# Mutating an antibody Fv against ImmR

The target was the HTH-type transcriptional regulator ImmR from Ruminococcus.

Target sequence: MKKRVKSSNVFGEKQKLIIAKILINLRELNFLTQTDIAKHLHLSPSTISHYEKGLTVPPTEVVYRLADFYNVTTDYILGKSASRTNLNDTYAIKLTNKMTIGDAVEIMPKMDNAEREHLAYFIEVIGKSKK

Starting Fv, numbered sequentially along each chain: VH: EVQLVQSGAEVKKPGESLKISCKGSGYDFSRNIIGWVRQMPGKGLEWMGYIHVKLDISRYSEKFKVQVTISADKSISTAYLQWSSLKASDTAMYYCARLFIRRGESRYIDVWGQGTLVTVSS VL: DIVMTQTPLSLSVTPGQPASISCRSSQSLVDSQGKDLFHWYLQKPGQSPQLLIYEASKRASGVPDRFSGSGSGTDFTLKISRVEAEDVGVYYCMQLKQPPGTFGQGTKVEIK

All structures and outcomes described here were predicted by computation, and none was measured in an experiment.

## Design 1: light-chain Pro99 to Met

Compared with the starting Fv, the binder carrying light-chain Pro99 to Met showed essentially no change in predicted affinity. Proline in this CDR-L3 position rested against target Phe31, and methionine did the same, so the longer hydrophobic side chain apparently added little. The starting Fv remained the current lead.

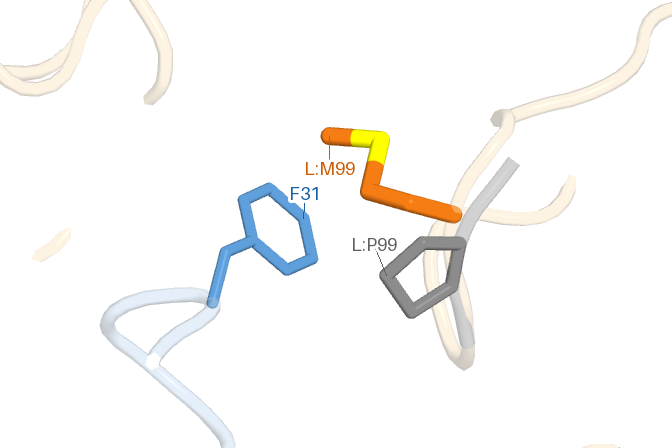
Light-chain Pro99 to Met beside target Phe31, with the old side chain gray, the new one orange and the target blue. These views use one predicted model apiece and draw its polar contacts as dashes; the text counts only contacts that most of the models share.

## Design 2: heavy-chain His52 to Gln, Lys54 to Val and Glu105 to Met

Heavy-chain His52 to Gln, Lys54 to Val and Glu105 to Met together came out worse than the current lead in predicted binding. In CDR-H2, His52 had nestled against target Asn30, Leu32 and Phe69, which glutamine only grazed, while Val54 kept the contact with Phe69. In CDR-H3, Met105 still touched target Arg84 but could not form glutamate's salt bridge. Light-chain Asp31 also lost its hydrogen bond to target Asn25.

Looser packing and the missing charge pair were both plausible causes, though neither was isolated. The mutations were dropped.

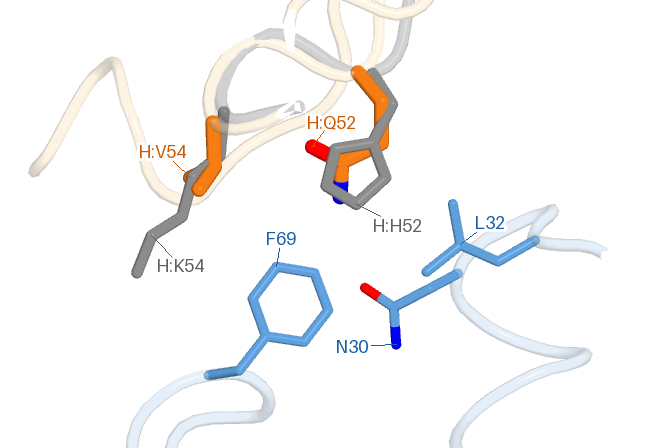
Heavy-chain His52 to Gln and Lys54 to Val, with target Asn30, Leu32 and Phe69.

## Design 3: light-chain Ser32 to Arg

Light-chain Ser32 to Arg was predicted to leave the binder about as potent as the current lead. This CDR-L1 serine had only brushed target Lys21 and Asn25, whereas arginine reached target Ile24 and formed a salt bridge with Glu28. However, heavy-chain His52 lost its packing against target Asn30, and light-chain Asp31 its bond to target Asn25. Gains and losses may have cancelled, and serine was retained.

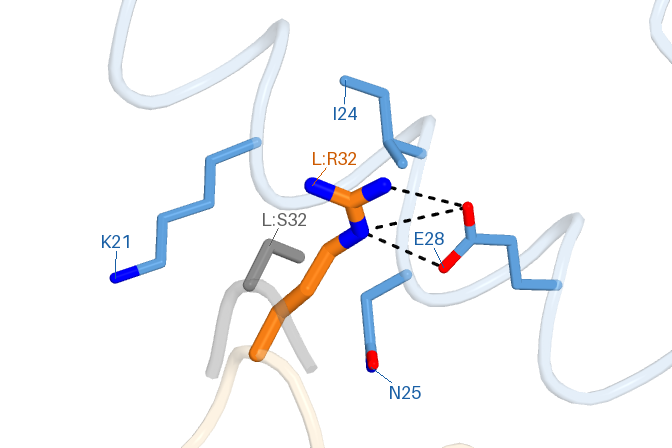
Light-chain Ser32 to Arg, with target Lys21, Ile24, Asn25 and Glu28.

## Design 4: heavy-chain Tyr50 to Met and Lys54 to Val, light-chain Ser32 to Tyr

Combining heavy-chain Tyr50 to Met and Lys54 to Val with light-chain Ser32 to Tyr was a predicted loss for binding. In CDR-H2, Met50 stayed against target Phe31 but lacked tyrosine's hydrogen bond to its backbone, and Val54 scarcely reached target Phe69. Heavy-chain Ile33 also slipped off Phe31.

In the light chain, Tyr32 leaned on target Asn25 and hydrogen-bonded to target Tyr76. Its neighbor Gln33 gained a bond to target Arg84, but both Gln33 and Asp31 let go of Asn25. New hydrogen bonds evidently did not guarantee improvement. Heavy-chain Val54 had now appeared in two poorer designs, though never alone, and the current lead stood.

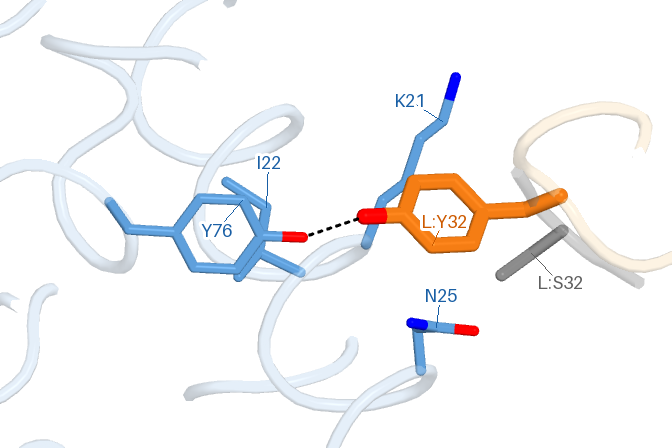
Light-chain Ser32 to Tyr, with target Lys21, Ile22, Asn25 and Tyr76.

## Design 5: heavy-chain Arg31 to Lys and Leu99 to Ile, light-chain Asp31 to Gly

The form with heavy-chain Arg31 to Lys and Leu99 to Ile plus light-chain Asp31 to Gly performed on a par with the current lead in the predictions. In CDR-H1, lysine replaced arginine's hydrogen bond to the backbone of target Asp68 with a salt bridge to that residue. In CDR-H3, isoleucine preserved leucine's contact with target Phe31.

Glycine gave up aspartate's bond to target Asn25, but light-chain Ser32 and the backbone of heavy-chain Gly104 bonded to it instead, perhaps compensating. Nothing was carried forward.

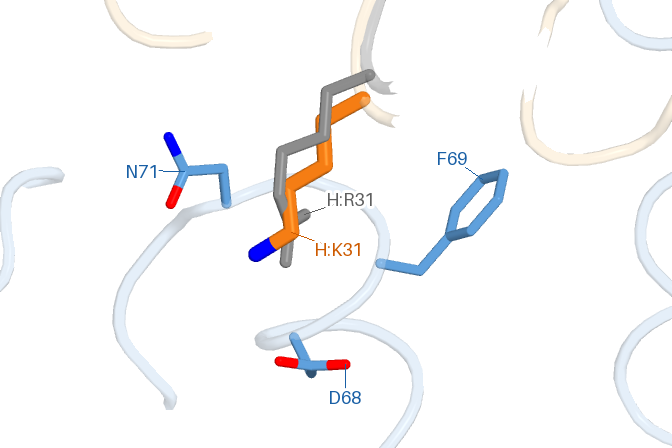
Heavy-chain Arg31 to Lys, with target Asp68, Phe69 and Asn71.

## Design 6: heavy-chain Arg103 to Asp, light-chain Pro99 to Ile

With heavy-chain Arg103 to Asp and light-chain Pro99 to Ile, predicted binding stayed put. Like arginine, aspartate in CDR-H3 lay against target Arg84 and made a backbone hydrogen bond to it, and it added a bond to target Thr85. Isoleucine took over proline's contact with target Phe31. A negative charge near Arg84 might have seemed attractive, but no salt bridge appeared. Neither mutation was kept.

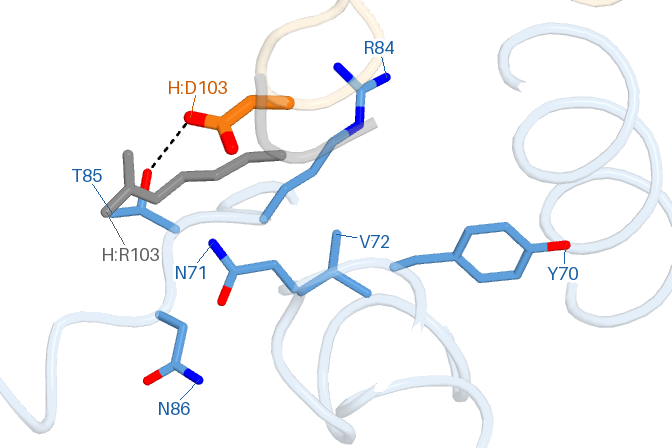
Heavy-chain Arg103 to Asp, with target residues including Val72, Arg84 and Thr85.

## Design 7: heavy-chain Tyr50 to Phe, light-chain Ser32 to Asp

Relative to the current lead, the binder with heavy-chain Tyr50 to Phe and light-chain Ser32 to Asp showed about the same computed affinity. Phenylalanine kept the packing against target Phe31 without the hydroxyl's hydrogen bond. Aspartate, replacing a serine that made little contact, sat near the like charge of target Glu28.

Heavy-chain Ile33 and His52 and light-chain Asp31 also lost interactions with target Phe31, Asn30 and Asn25, respectively. The contacts did not explain why all this was tolerated. The current lead was unchanged.

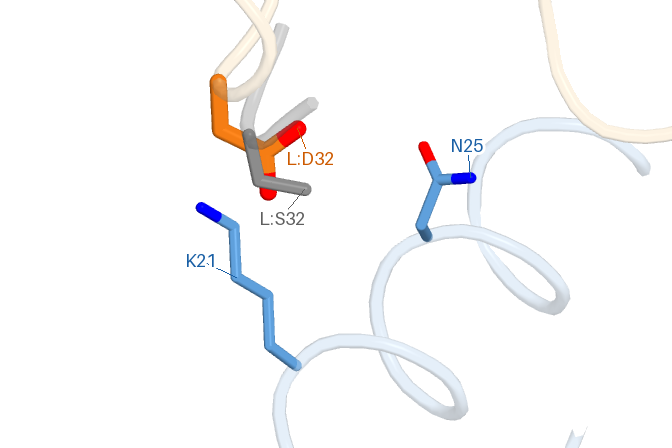
Light-chain Ser32 to Asp, with target Lys21 and Asn25.

## Design 8: heavy-chain Lys54 to Gln, light-chain Leu29 to Val and Pro99 to Gln

Heavy-chain Lys54 to Gln with light-chain Leu29 to Val and Pro99 to Gln was a predicted gain for binding. Gln54 lay against target Phe69 and Gln99 against target Phe31, as their predecessors had. Position 29 in CDR-L1 made no lasting target contact before or after, and heavy-chain Arg103 lost its packing against target Arg84.

These contacts offered no clear reason for the gain, and no single mutation could be credited. This design, with all three mutations, became the current lead.

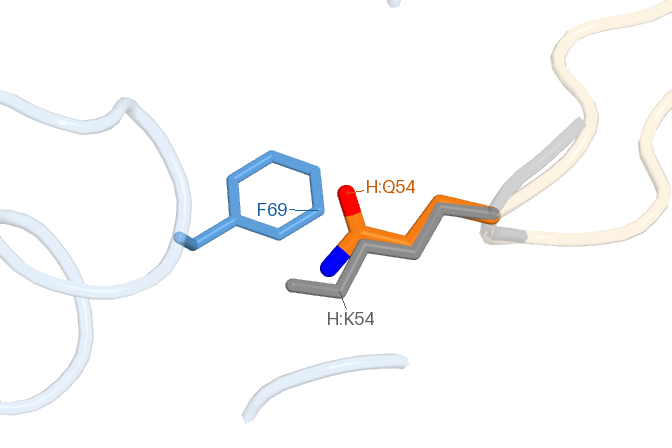
Heavy-chain Lys54 to Gln, with target Phe69.

## Design 9: heavy-chain Arg107 to Thr, light-chain Lys35 to Asn

Against the target, the form with heavy-chain Arg107 to Thr and light-chain Lys35 to Asn was predicted to outperform the current lead. Arg107 in CDR-H3 had hydrogen-bonded to the backbone of target Glu28 and Leu29 and packed against Leu29 and Phe31. The smaller threonine kept the bond to Leu29 and the contact with Phe31. In CDR-L1, Asn35 just grazed target Arg84, whereas lysine had made no stable contact.

Both mutations removed positive charge, which may have eased repulsion from target Arg84, although the contacts did not establish this. Both entered the current lead.

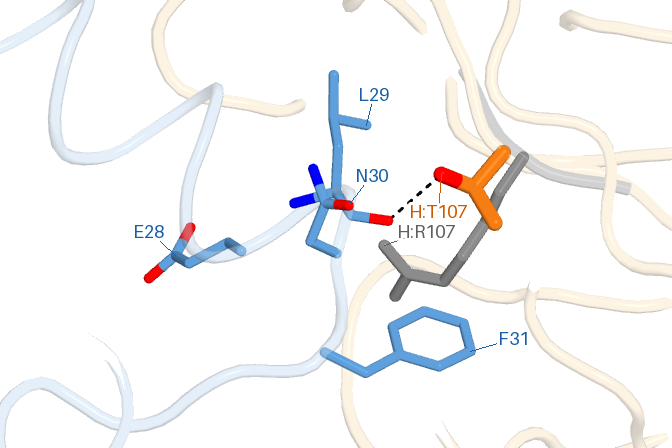
Heavy-chain Arg107 to Thr, with target Glu28, Leu29, Asn30 and Phe31.

## Design 10: heavy-chain Arg103 to Asp

Heavy-chain Arg103 to Asp, now made alone, left modelled binding about where it was. In the current lead, arginine rested against target Thr85, while aspartate lay against target Arg84. As in Design 6, reversing this charge brought no evident advantage, and the mutation was not adopted.

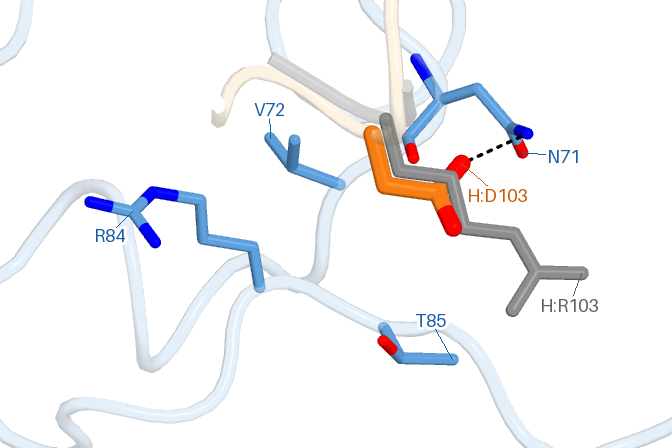
Heavy-chain Arg103 to Asp, with target Asn71, Val72, Arg84 and Thr85.

## Design 11: heavy-chain Arg103 to Ser and Gly104 to Ile, light-chain Gln99 to Thr

The form with heavy-chain Arg103 to Ser and Gly104 to Ile plus light-chain Gln99 to Thr fared worse than the current lead in predicted binding. Ile104 kept glycine's backbone hydrogen bond to target Arg84 and added packing there. Serine, however, exchanged arginine's contact with target Thr85 for a faint touch on Arg84, and threonine hardly reached target Phe31, where glutamine had packed. The shorter side chains may have cost more than isoleucine supplied, and the set was discarded.

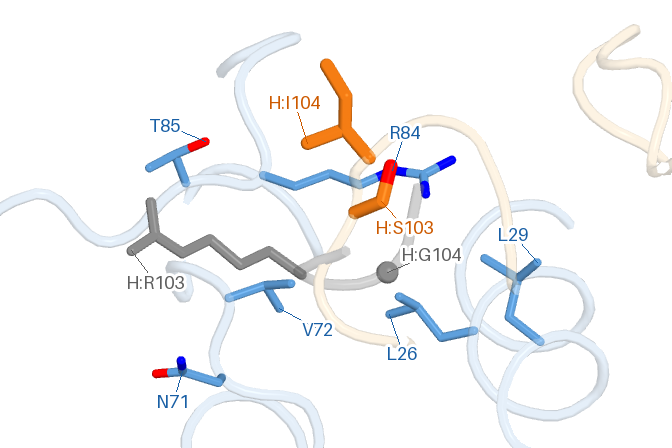
Heavy-chain Arg103 to Ser and Gly104 to Ile, with target residues including Leu26, Leu29, Arg84 and Thr85.

## Design 12: heavy-chain Arg103 to Ile

With heavy-chain Arg103 to Ile, predicted binding went up. Arginine had rested against target Thr85, whereas isoleucine settled among target Leu26, Val72, Tyr76 and Arg84 and made a backbone hydrogen bond to Arg84. A branched hydrocarbon probably suited this largely nonpolar patch because it could be buried without the cost of stripping water from a charge. That would also explain why aspartate had done no better than arginine.

The surrounding interface shifted too. Heavy-chain Arg31 and Ile101 gained packing against target Asn71 and Leu29, respectively, and heavy-chain His52 hydrogen-bonded to target Asn30. Heavy-chain Glu105 lost its packing against target Arg84, while light-chain Asp31 and Leu37 lost interactions with target Asn25 and Leu29. Here the gain could be assigned to a single mutation, which joined the current lead.

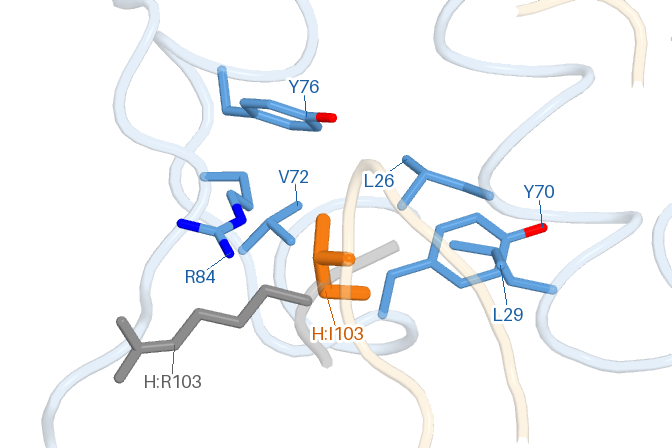
Heavy-chain Arg103 to Ile, with the old binder laid onto the new pose, among target Leu26, Leu29, Tyr70, Val72, Tyr76 and Arg84.

## Design 13: heavy-chain Tyr50 to Leu

Compared with the current lead, the binder carrying heavy-chain Tyr50 to Leu showed no appreciable change in predicted affinity. Leucine stayed against target Phe31 but could not bond to its backbone, and heavy-chain Ile101 lost its packing against target Asn30. Together with Design 7, this suggested that tyrosine's hydrogen bond was dispensable, so its absence alone was unlikely to explain Design 4. Tyrosine was retained.

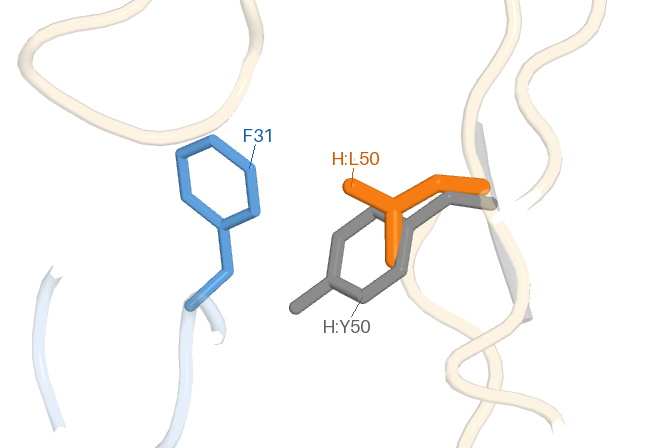
Heavy-chain Tyr50 to Leu, with target Phe31.

## Design 14: heavy-chain Ile33 to Met and Ile103 to Asn

Heavy-chain Ile33 to Met and Ile103 to Asn together came out worse than the current lead in computed binding. Methionine in CDR-H1 preserved the contacts with target Asn30 and Phe31. Asparagine only skimmed target Val72, Arg84 and Thr85, giving up isoleucine's packing and backbone bond.

The peripheral contacts lost in Design 12 returned, but heavy-chain Arg31 and Thr107 stopped packing against target Asn71 and Leu29, respectively. Leaving the nonpolar patch was the likelier cause, although Met33 could have contributed. Both mutations were dropped.

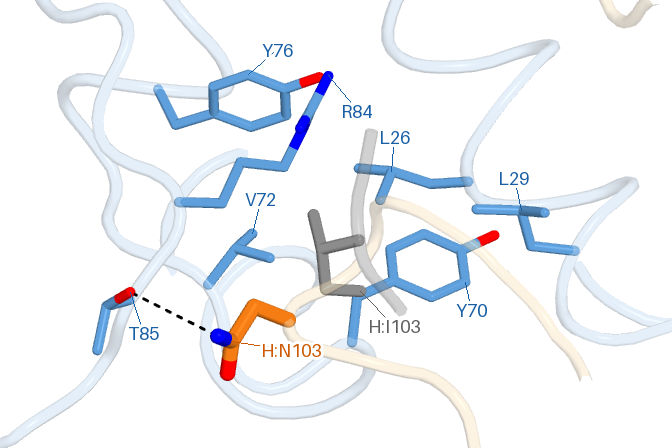
Heavy-chain Ile103 to Asn, with target residues including Leu26, Val72, Tyr76, Arg84 and Thr85.

## The resulting Fv

Design 12 was the best overall: VH: EVQLVQSGAEVKKPGESLKISCKGSGYDFSRNIIGWVRQMPGKGLEWMGYIHVQLDISRYSEKFKVQVTISADKSISTAYLQWSSLKASDTAMYYCARLFIRIGESTYIDVWGQGTLVTVSS VL: DIVMTQTPLSLSVTPGQPASISCRSSQSVVDSQGNDLFHWYLQKPGQSPQLLIYEASKRASGVPDRFSGSGSGTDFTLKISRVEAEDVGVYYCMQLKQQPGTFGQGTKVEIK

It carried heavy-chain Lys54 to Gln, Arg103 to Ile and Arg107 to Thr, with light-chain Leu29 to Val, Lys35 to Asn and Pro99 to Gln. Its predicted binding was far better than that of the starting Fv, and its interface was modelled with confidence.

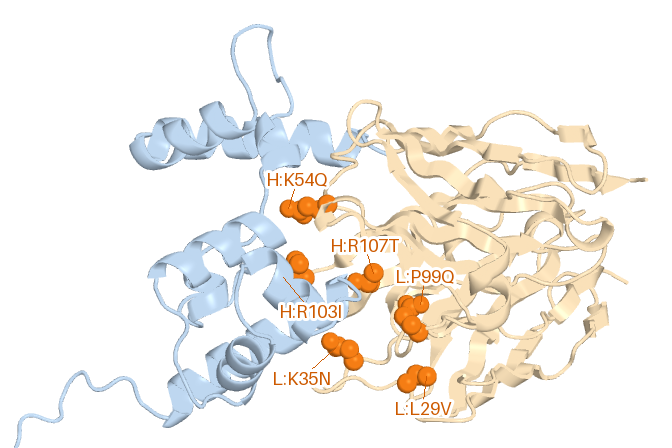
The whole final complex, with the target pale blue, the binder pale orange and the side chains that differ from the start as orange spheres.

## What ImmR asked of a binder

The predictions most clearly favored a hydrophobic side chain, isoleucine, at heavy-chain 103, facing target Leu26, Val72 and Tyr76. The favored design also surrounded target Phe31 with heavy-chain Ile33, Tyr50, Leu99 and Thr107 and light-chain Leu96 and Gln99, where side chains able to reach the ring seemed to matter more than tyrosine's hydrogen bond. Heavy-chain His52, Gln54 and Leu55 covered target Phe69, and heavy-chain Arg59, never varied, paired with target Asp36.

Neutral polar residues were favored over positive ones at heavy-chain 54 and 107 and light-chain 35, though only in combined changes. With the same caveat, the predictions argued against small polar residues at heavy-chain 103, valine at heavy-chain 54, threonine at light-chain 99, and giving up heavy-chain His52 and Glu105. They gave no reward for new polar contacts at light-chain 32 that came at the expense of existing ones.